Designing a minibinder against a TIGR01244 family phosphatase

The site on this phosphatase from Cyanophyceae mixes two kinds of chemistry. Methionines, leucines and prolines offer greasy surface, while arginine, glutamine and exposed backbone groups need hydrogen bonds from either water or a partner. A binder has to cover the first kind without stranding the second.

Target sequence: MVQPKALADDFSVSPQLTEADFAELAAAGYKTVINNRPDGEEPGQLTAAAAQQLAQAQGLNYVHIPVKMPELTPAIVDQFSAAMADNPGPILAHCKSGTRSCLLWTLVAAKHNTMPLEELMQHTAQSGYDLTRMRPLIEQYINAG

Starting binder, 78 residues: DERQRRRQEREVERINRLFSRRGRRLDRYFDRLLRRYRHRSHRRYRRLKRLQRKYKHKLLAAEVRALMRNPYFASPFE

The two are predicted to dock like this:
């Protein structure tokens, strides 16, 4: 069973979703699923195409923005930011563990200067995602942009 | 074990410092060029800024590739 971790009032992250999770998310009031996981990372992984059909059956918007960490670019962060803005909340974003989705949210929040990076890092840690080892990388992404 | 973990952590710090130094060196190079055109050609200044961002992005990608080979750094993504 998925247990989303809230990062904001209308935004949560989770590990990989199963087929059964889509009905549960809809019942919980979610309106949009963003999938940050490339297809084929594991045998038997629910594909984005199959997940899109499951989401549609439940009335959920579905957006696939796959992220491989070495290929993470400012353009992908902008794509994620646009998806958050253009789709109804509450939003659930996921990848394999939730870490990539959490990192993307953090980069968007840092880019918008909604709070100091230290506060963002404490906030995500309280939600169960320790991004401390990535802080220098996060700072470099902000500066590269 | 804890000893191996600490070594992996130190490697991550080393990688971060290496790429931070490379980024600073790149910025110093472009700052010299940008000062030449700041008040002389807006078009050339913008072109140099775009090139600077391109090279900084390439450094970032290289750093991420190096970091992702480290099990300590990569484990939250698994």

At the start, the binder's second helix runs past the target's M69, P70, P74, L137, Q140 and Y141. Its third helix meets the target around T99, R133 and M134, and its first touches target P136. Every structure and outcome here is computed rather than measured. Each step mutates the reference, meaning the best design so far, and is compared with it.

1. F19A trims a phenylalanine in the binder's first helix that only grazes target Q140, and E63D shortens a glutamate in the second helix that hydrogen bonds to the same residue. The pair ranks far worse, so the starting design remains the reference. The model finds no reliable binding arrangement. Lost support within the binder or the shorter reach of aspartate could be responsible, and this step cannot separate them.

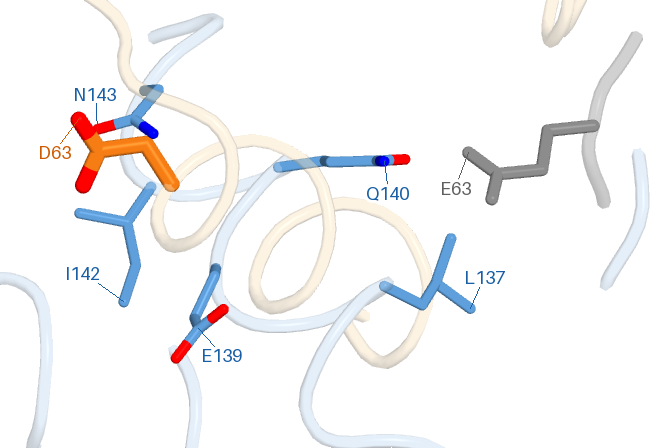
E63D overlaid on the earlier pose near target L137, Q140 and N143, with the old side chain gray, the new one orange and target residues blue. Only one of the repeated predictions is pictured each time, with dashes for its possible hydrogen bonds; the text goes by what most predictions agree on, which may be fewer bonds.

2. R25A removes a long, charged side chain from the first helix, where it has no lasting contact with the target. The prediction is essentially unchanged, and the reference stays. Alanine makes no steady contact either, which suggests that this position contributes little to the interface.

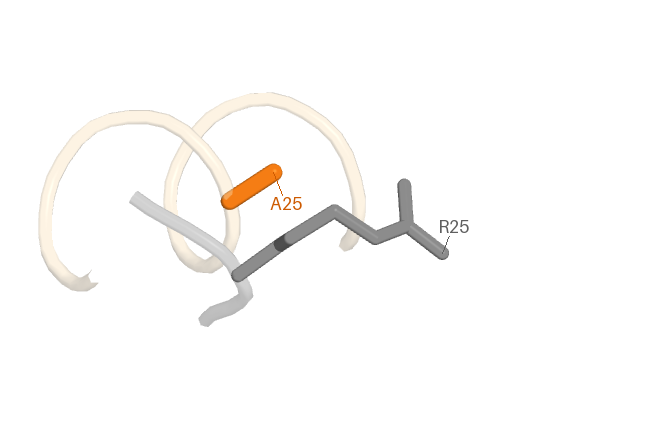
R25A, with no target residue near enough to be drawn.

3. M68L replaces a second-helix methionine resting against target M69, while Y72Q replaces a third-helix tyrosine that lies against target R133 and hydrogen bonds to it through its own backbone. The design comes out far behind in the prediction. The binder shifts: L68 meets target L72, and binder V64 loses target M69 and P70. Q72 hydrogen bonds to R133 but no longer packs against it. Hydrogen bonds may be a poor substitute for that packing, though either mutation could drive the loss.

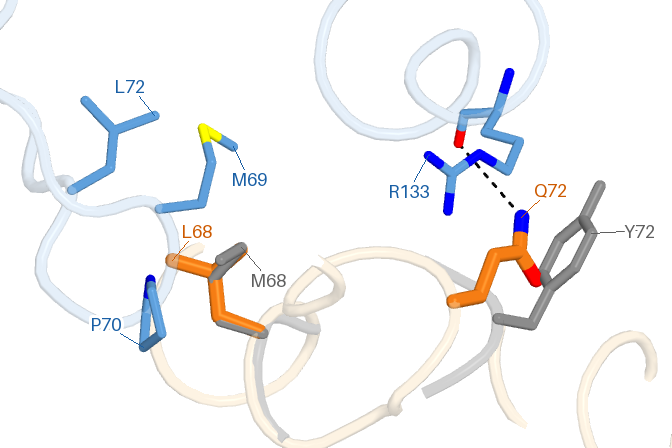
M68L and Y72Q near target M69, P70, L72 and R133, with the old binder overlaid on the new pose.

4. Both R53Q and V64Y fall in the second helix. R53 skims the target's terminal A144 and G145, whereas V64 nestles against target M69, P70 and L137. By the model, this variant is much less likely to bind, and it has no dependable pose. A tyrosine may be too large for the valine's space, but R53Q could share the blame.

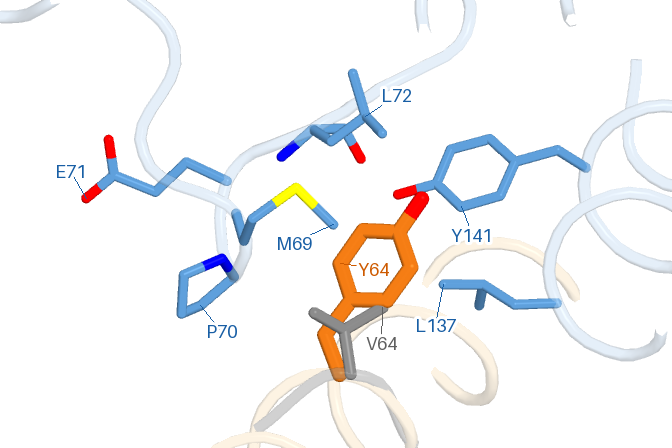
V64Y overlaid on the earlier pose, among target M69, P70, L72, L137 and Y141.

5. E63T exchanges the glutamate that hydrogen bonds to target Q140 for a short, neutral residue. It ranks about level with the reference and is not kept. Threonine makes a hydrogen bond to Q140 too, so the negative charge appears dispensable, although removing it brings no evident gain.

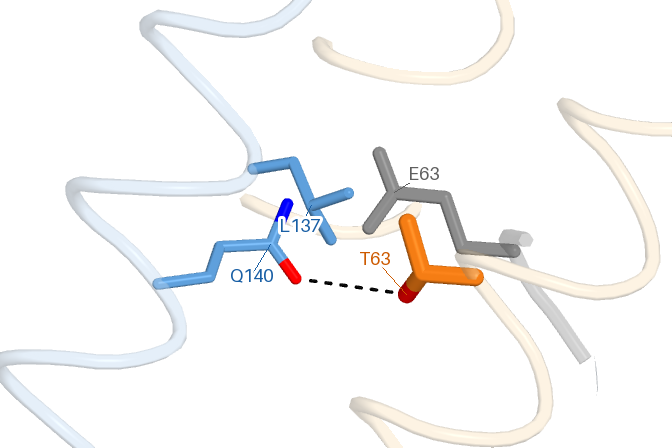
E63T beside target L137 and Q140.

6. E63Q turns that same partner of target Q140 into an amide of nearly identical size. The mutation is predicted to stabilize the complex, and this design becomes the reference. Q63 gives up the hydrogen bond and lies against target L137, while target P70 trades contact with binder V64 for binder M68. Given the threonine result, the benefit probably comes from being both uncharged and long enough to reach the leucine.

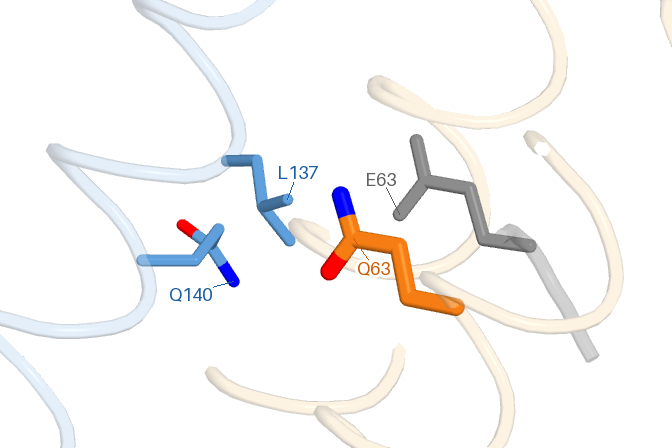
E63Q with target L137 and Q140.

7. L60K puts a charge in the second helix where leucine contacts target Q140, Y141 and A144. F77Q puts an amide in the third helix where phenylalanine sits among target M69, T99, R100, L103 and M134. Together they rank far worse, and the model cannot place the binder with confidence. Both swaps bring polar groups to largely nonpolar contacts, a plausible cost that cannot be divided between them here.

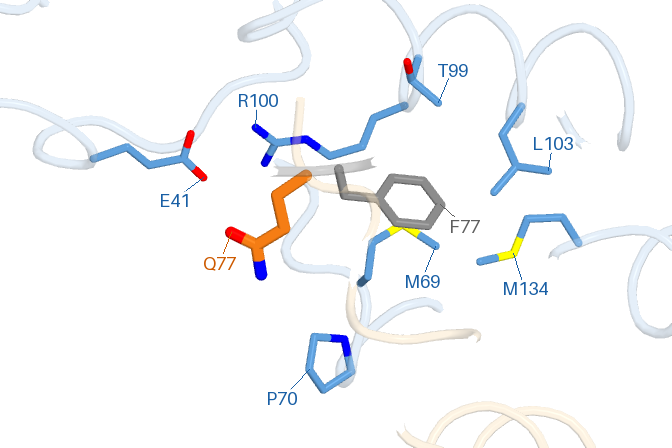
F77Q amid target M69, T99, R100, L103 and M134.

8. P76D replaces a third-helix proline that rests on target R133 and M134 and makes a backbone hydrogen bond to target T99. The variant comes out behind in the prediction. D76 forms a salt bridge with R133, but its M134 and T99 contacts are gone, as is the hydrogen bond from binder S75 to R133. Proline's rigid ring probably shapes this stretch in a way that a charge pair cannot repay.

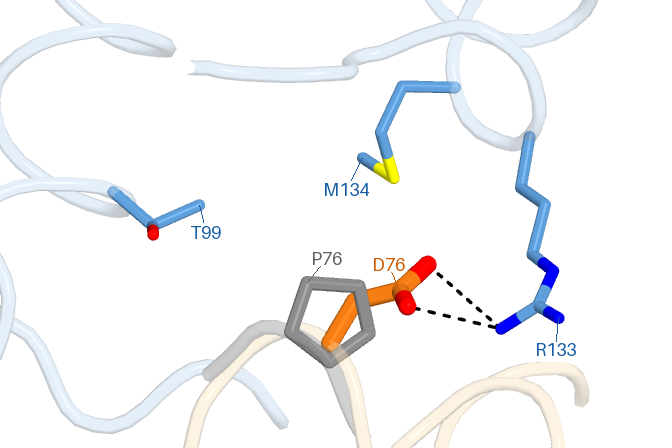
P76D next to target T99, R133 and M134.

9. L60E, on its own, swaps the leucine against target Q140, Y141 and A144 for an acid. It is predicted to destabilize the complex severely. E60 merely brushes Q140, and nearby contacts fall away: binder K56 loses target N143 and A144, and binder H57 loses target P74. A carboxylate is costly to strip of water, which likely makes it a poor occupant of this nonpolar spot.

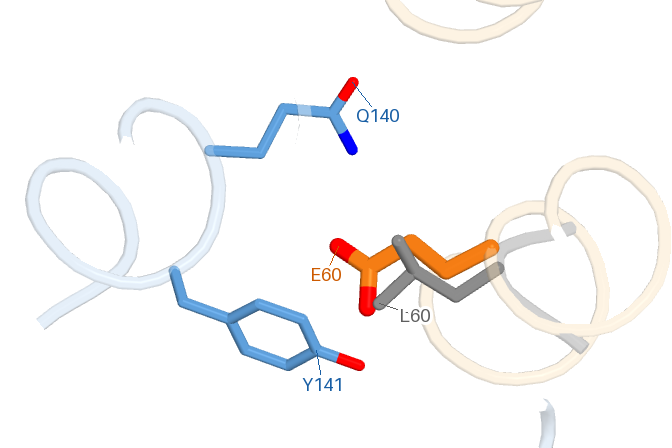
L60E near target Q140 and Y141, with the old binder overlaid on the new pose.

10. S20D changes a first-helix serine in faint contact with target Q140, and F77Y adds a hydroxyl to the ring lying among target M69, T99, R100, L103 and M134. This combination ranks worse. D20 stays peripheral, while Y77 keeps M69, T99 and M134 but loses R100 and L103. Binder S75 and P76 also loosen their hold on target R133. The contacts point toward the tyrosine, without isolating it.

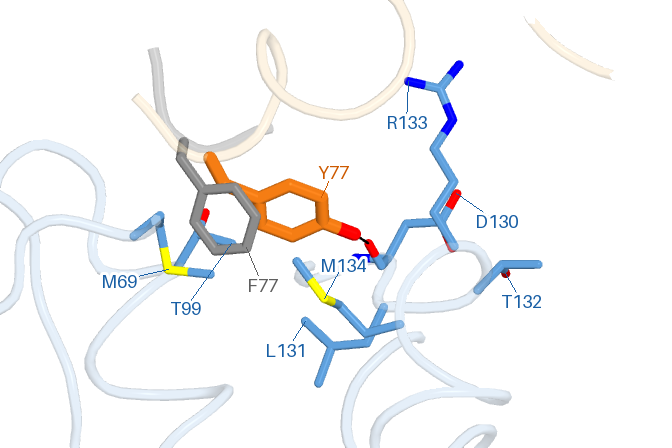
F77Y surrounded by target M69, T99, D130, L131, R133 and M134.

11. F77Y now appears alone, altering the same ring beside target R100 and L103. The model rates this design much less likely to bind. Y77 again leaves those residues, this time touching target L131, and the bond from binder S75 to target R133 disappears. The pocket seems to have no comfortable place for a hydroxyl. The contacts do not explain why the loss was smaller with S20D present.

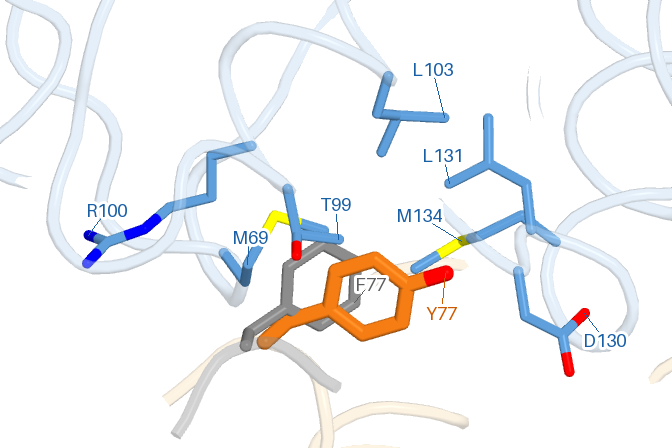
F77Y with target M69, T99, R100, L103, L131 and M134.

12. V64W enlarges the valine touching target M69 and L137, and F77Y again modifies the phenylalanine in the pocket by target L103. The result falls far behind in the prediction. The binder moves, with W64 reaching target L72, T73, P74, V77, L107, L137 and Y141 and hydrogen bonding to Q140. Y77 bonds to the backbone of target D130, but binder N16, K56 and Q63 lose earlier contacts. A broad new footprint is evidently not enough, though F77Y is so costly alone that the tryptophan's own effect is unclear.

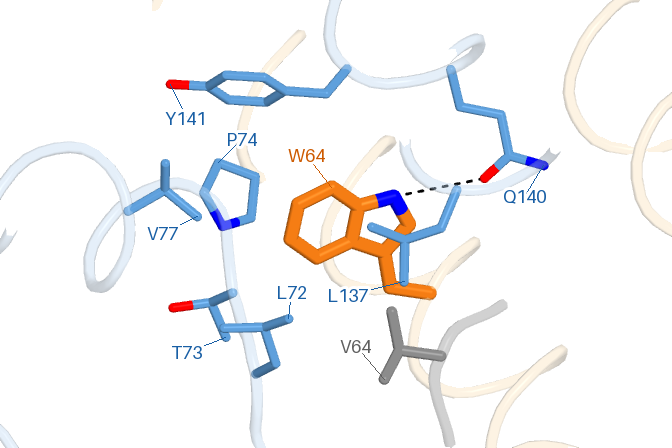
V64W among target L72, T73, P74, V77, L137, Q140 and Y141.

13. M68I substitutes a branched side chain for the methionine spanning target M69 and P70. It ranks worse than the reference. Isoleucine retains M69 but lets go of P70, suggesting that methionine's length and flexibility suit this loop better than a stiffer residue of similar greasiness.

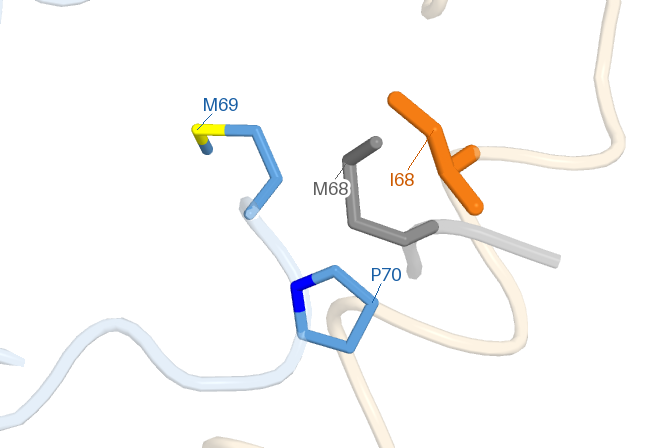
M68I facing target M69 and P70.

14. D1S changes the binder's first residue, which has no persistent target contact, and L60W enlarges the leucine against target Q140, Y141 and A144. The pair is predicted to stabilize the complex and becomes the new reference. W60 packs among target L72, T73, P74, L107, L137, Q140 and Y141, and hydrogen bonds to the backbone of L137. Binder R53 and H57 also engage the target's C-terminal end. Tryptophan offers a wide nonpolar face plus a ring NH, and since S1 remains out of contact, it is the likelier cause, though it is not tested alone.

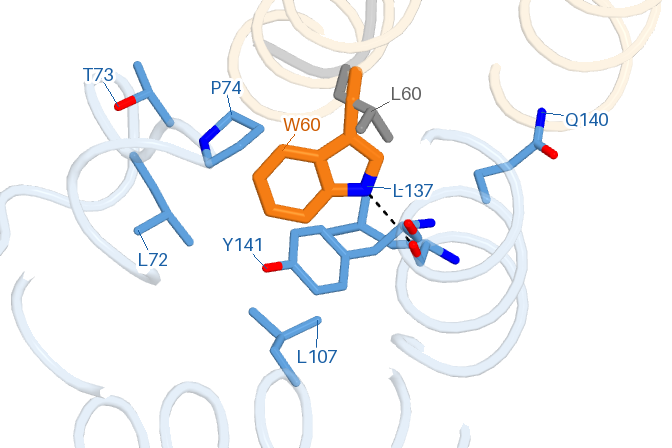
L60W among target L72, T73, P74, L107, L137, Q140 and Y141.

15. S1D restores aspartate at the non-contacting N-terminus, while Q63Y replaces the glutamine lying against target L137. The ranking hardly moves, so the reference holds. Y63 covers target P136, L137 and Q140 and hydrogen bonds to Q140, but binder R53 loses target G145. Position 63 seems to have room for another neutral residue that reaches L137, with no clear reward for extra bulk.

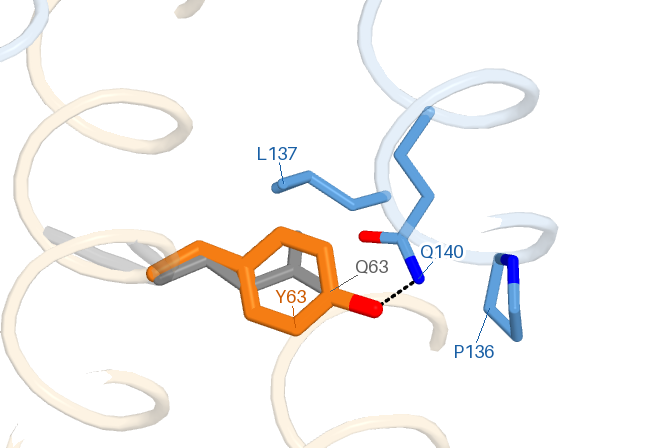
Q63Y alongside target P136, L137 and Q140.

16. S20A alters the serine at the fringe of target Q140, and E78D shortens the binder's last residue, which lightly touches target K96. The model sees little difference, and neither mutation is carried forward. A20 still only grazes Q140, and D78 skims target K96 and S97, as might be expected of modest changes at the rim.

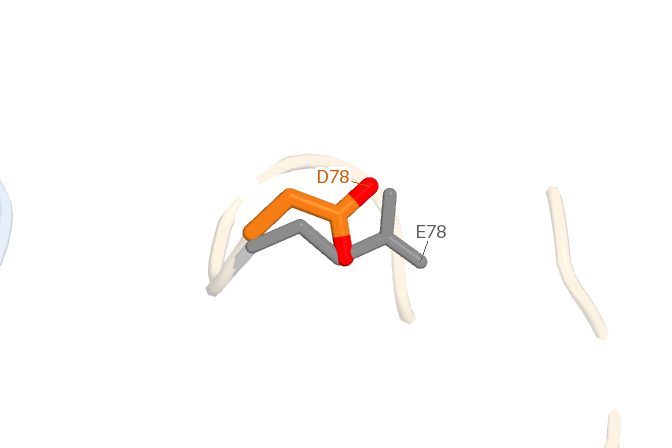
E78D, shown without target residues because none is close enough.

17. F77H puts a smaller, more polar ring in place of the phenylalanine enclosed by target M69, T99, R100, L103 and M134. The variant is less likely to bind, by the model. H77 abandons that packing, making just a backbone hydrogen bond to target S97, and binder V64, R65 and P76 lose contacts too. As with tyrosine, being aromatic seems insufficient when the ring carries polar atoms.

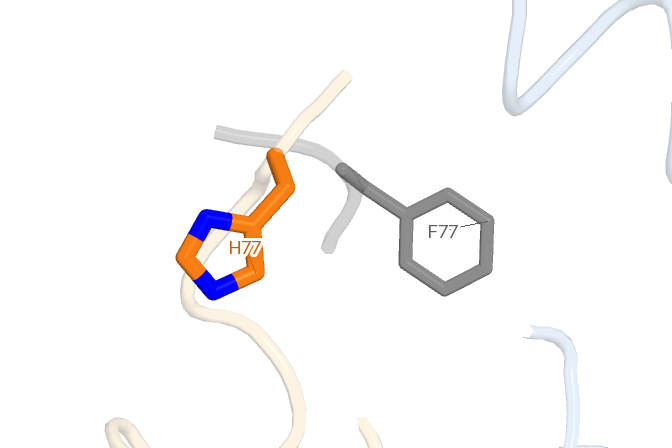
F77H with the old binder overlaid on the new pose and no target residue within drawing range.

The best design overall is the one from step 14, carrying D1S, L60W and E63Q. It ranks far better than the start, and the model is confident in its interface.

Final binder: SERQRRRQEREVERINRLFSRRGRRLDRYFDRLLRRYRHRSHRRYRRLKRLQRKYKHKLWAAQVRALMRNPYFASPFE

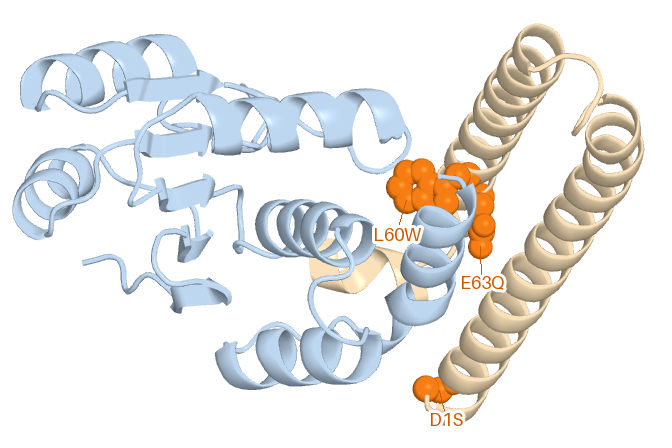
The whole final complex, with the target pale blue, the binder pale orange and side chains that differ from the start as orange spheres.

The predictions favor a binder with two large hydrophobic anchors. At position 60, tryptophan fills the space between target P74, L107, L137 and Y141 while satisfying a backbone group. At position 77, phenylalanine fits the pocket around target M69, L103 and M134 better than tyrosine or histidine.

Between the anchors, the model prefers a long, neutral side chain at binder position 63 against target L137, and flexible methionine at 68 across target M69 and P70. Valine at 64 is the cautious choice, since larger rings there fared badly, though only alongside other mutations. Proline at 76 is worth keeping, within a stretch where binder Y72, F73 and S75 also hold target R133. Binder positions 1, 20, 25 and 78 look more forgiving.

What the predictions discourage is charge at position 60, polar groups at 77, and giving up close nonpolar packing to gain a salt bridge or hydrogen bond.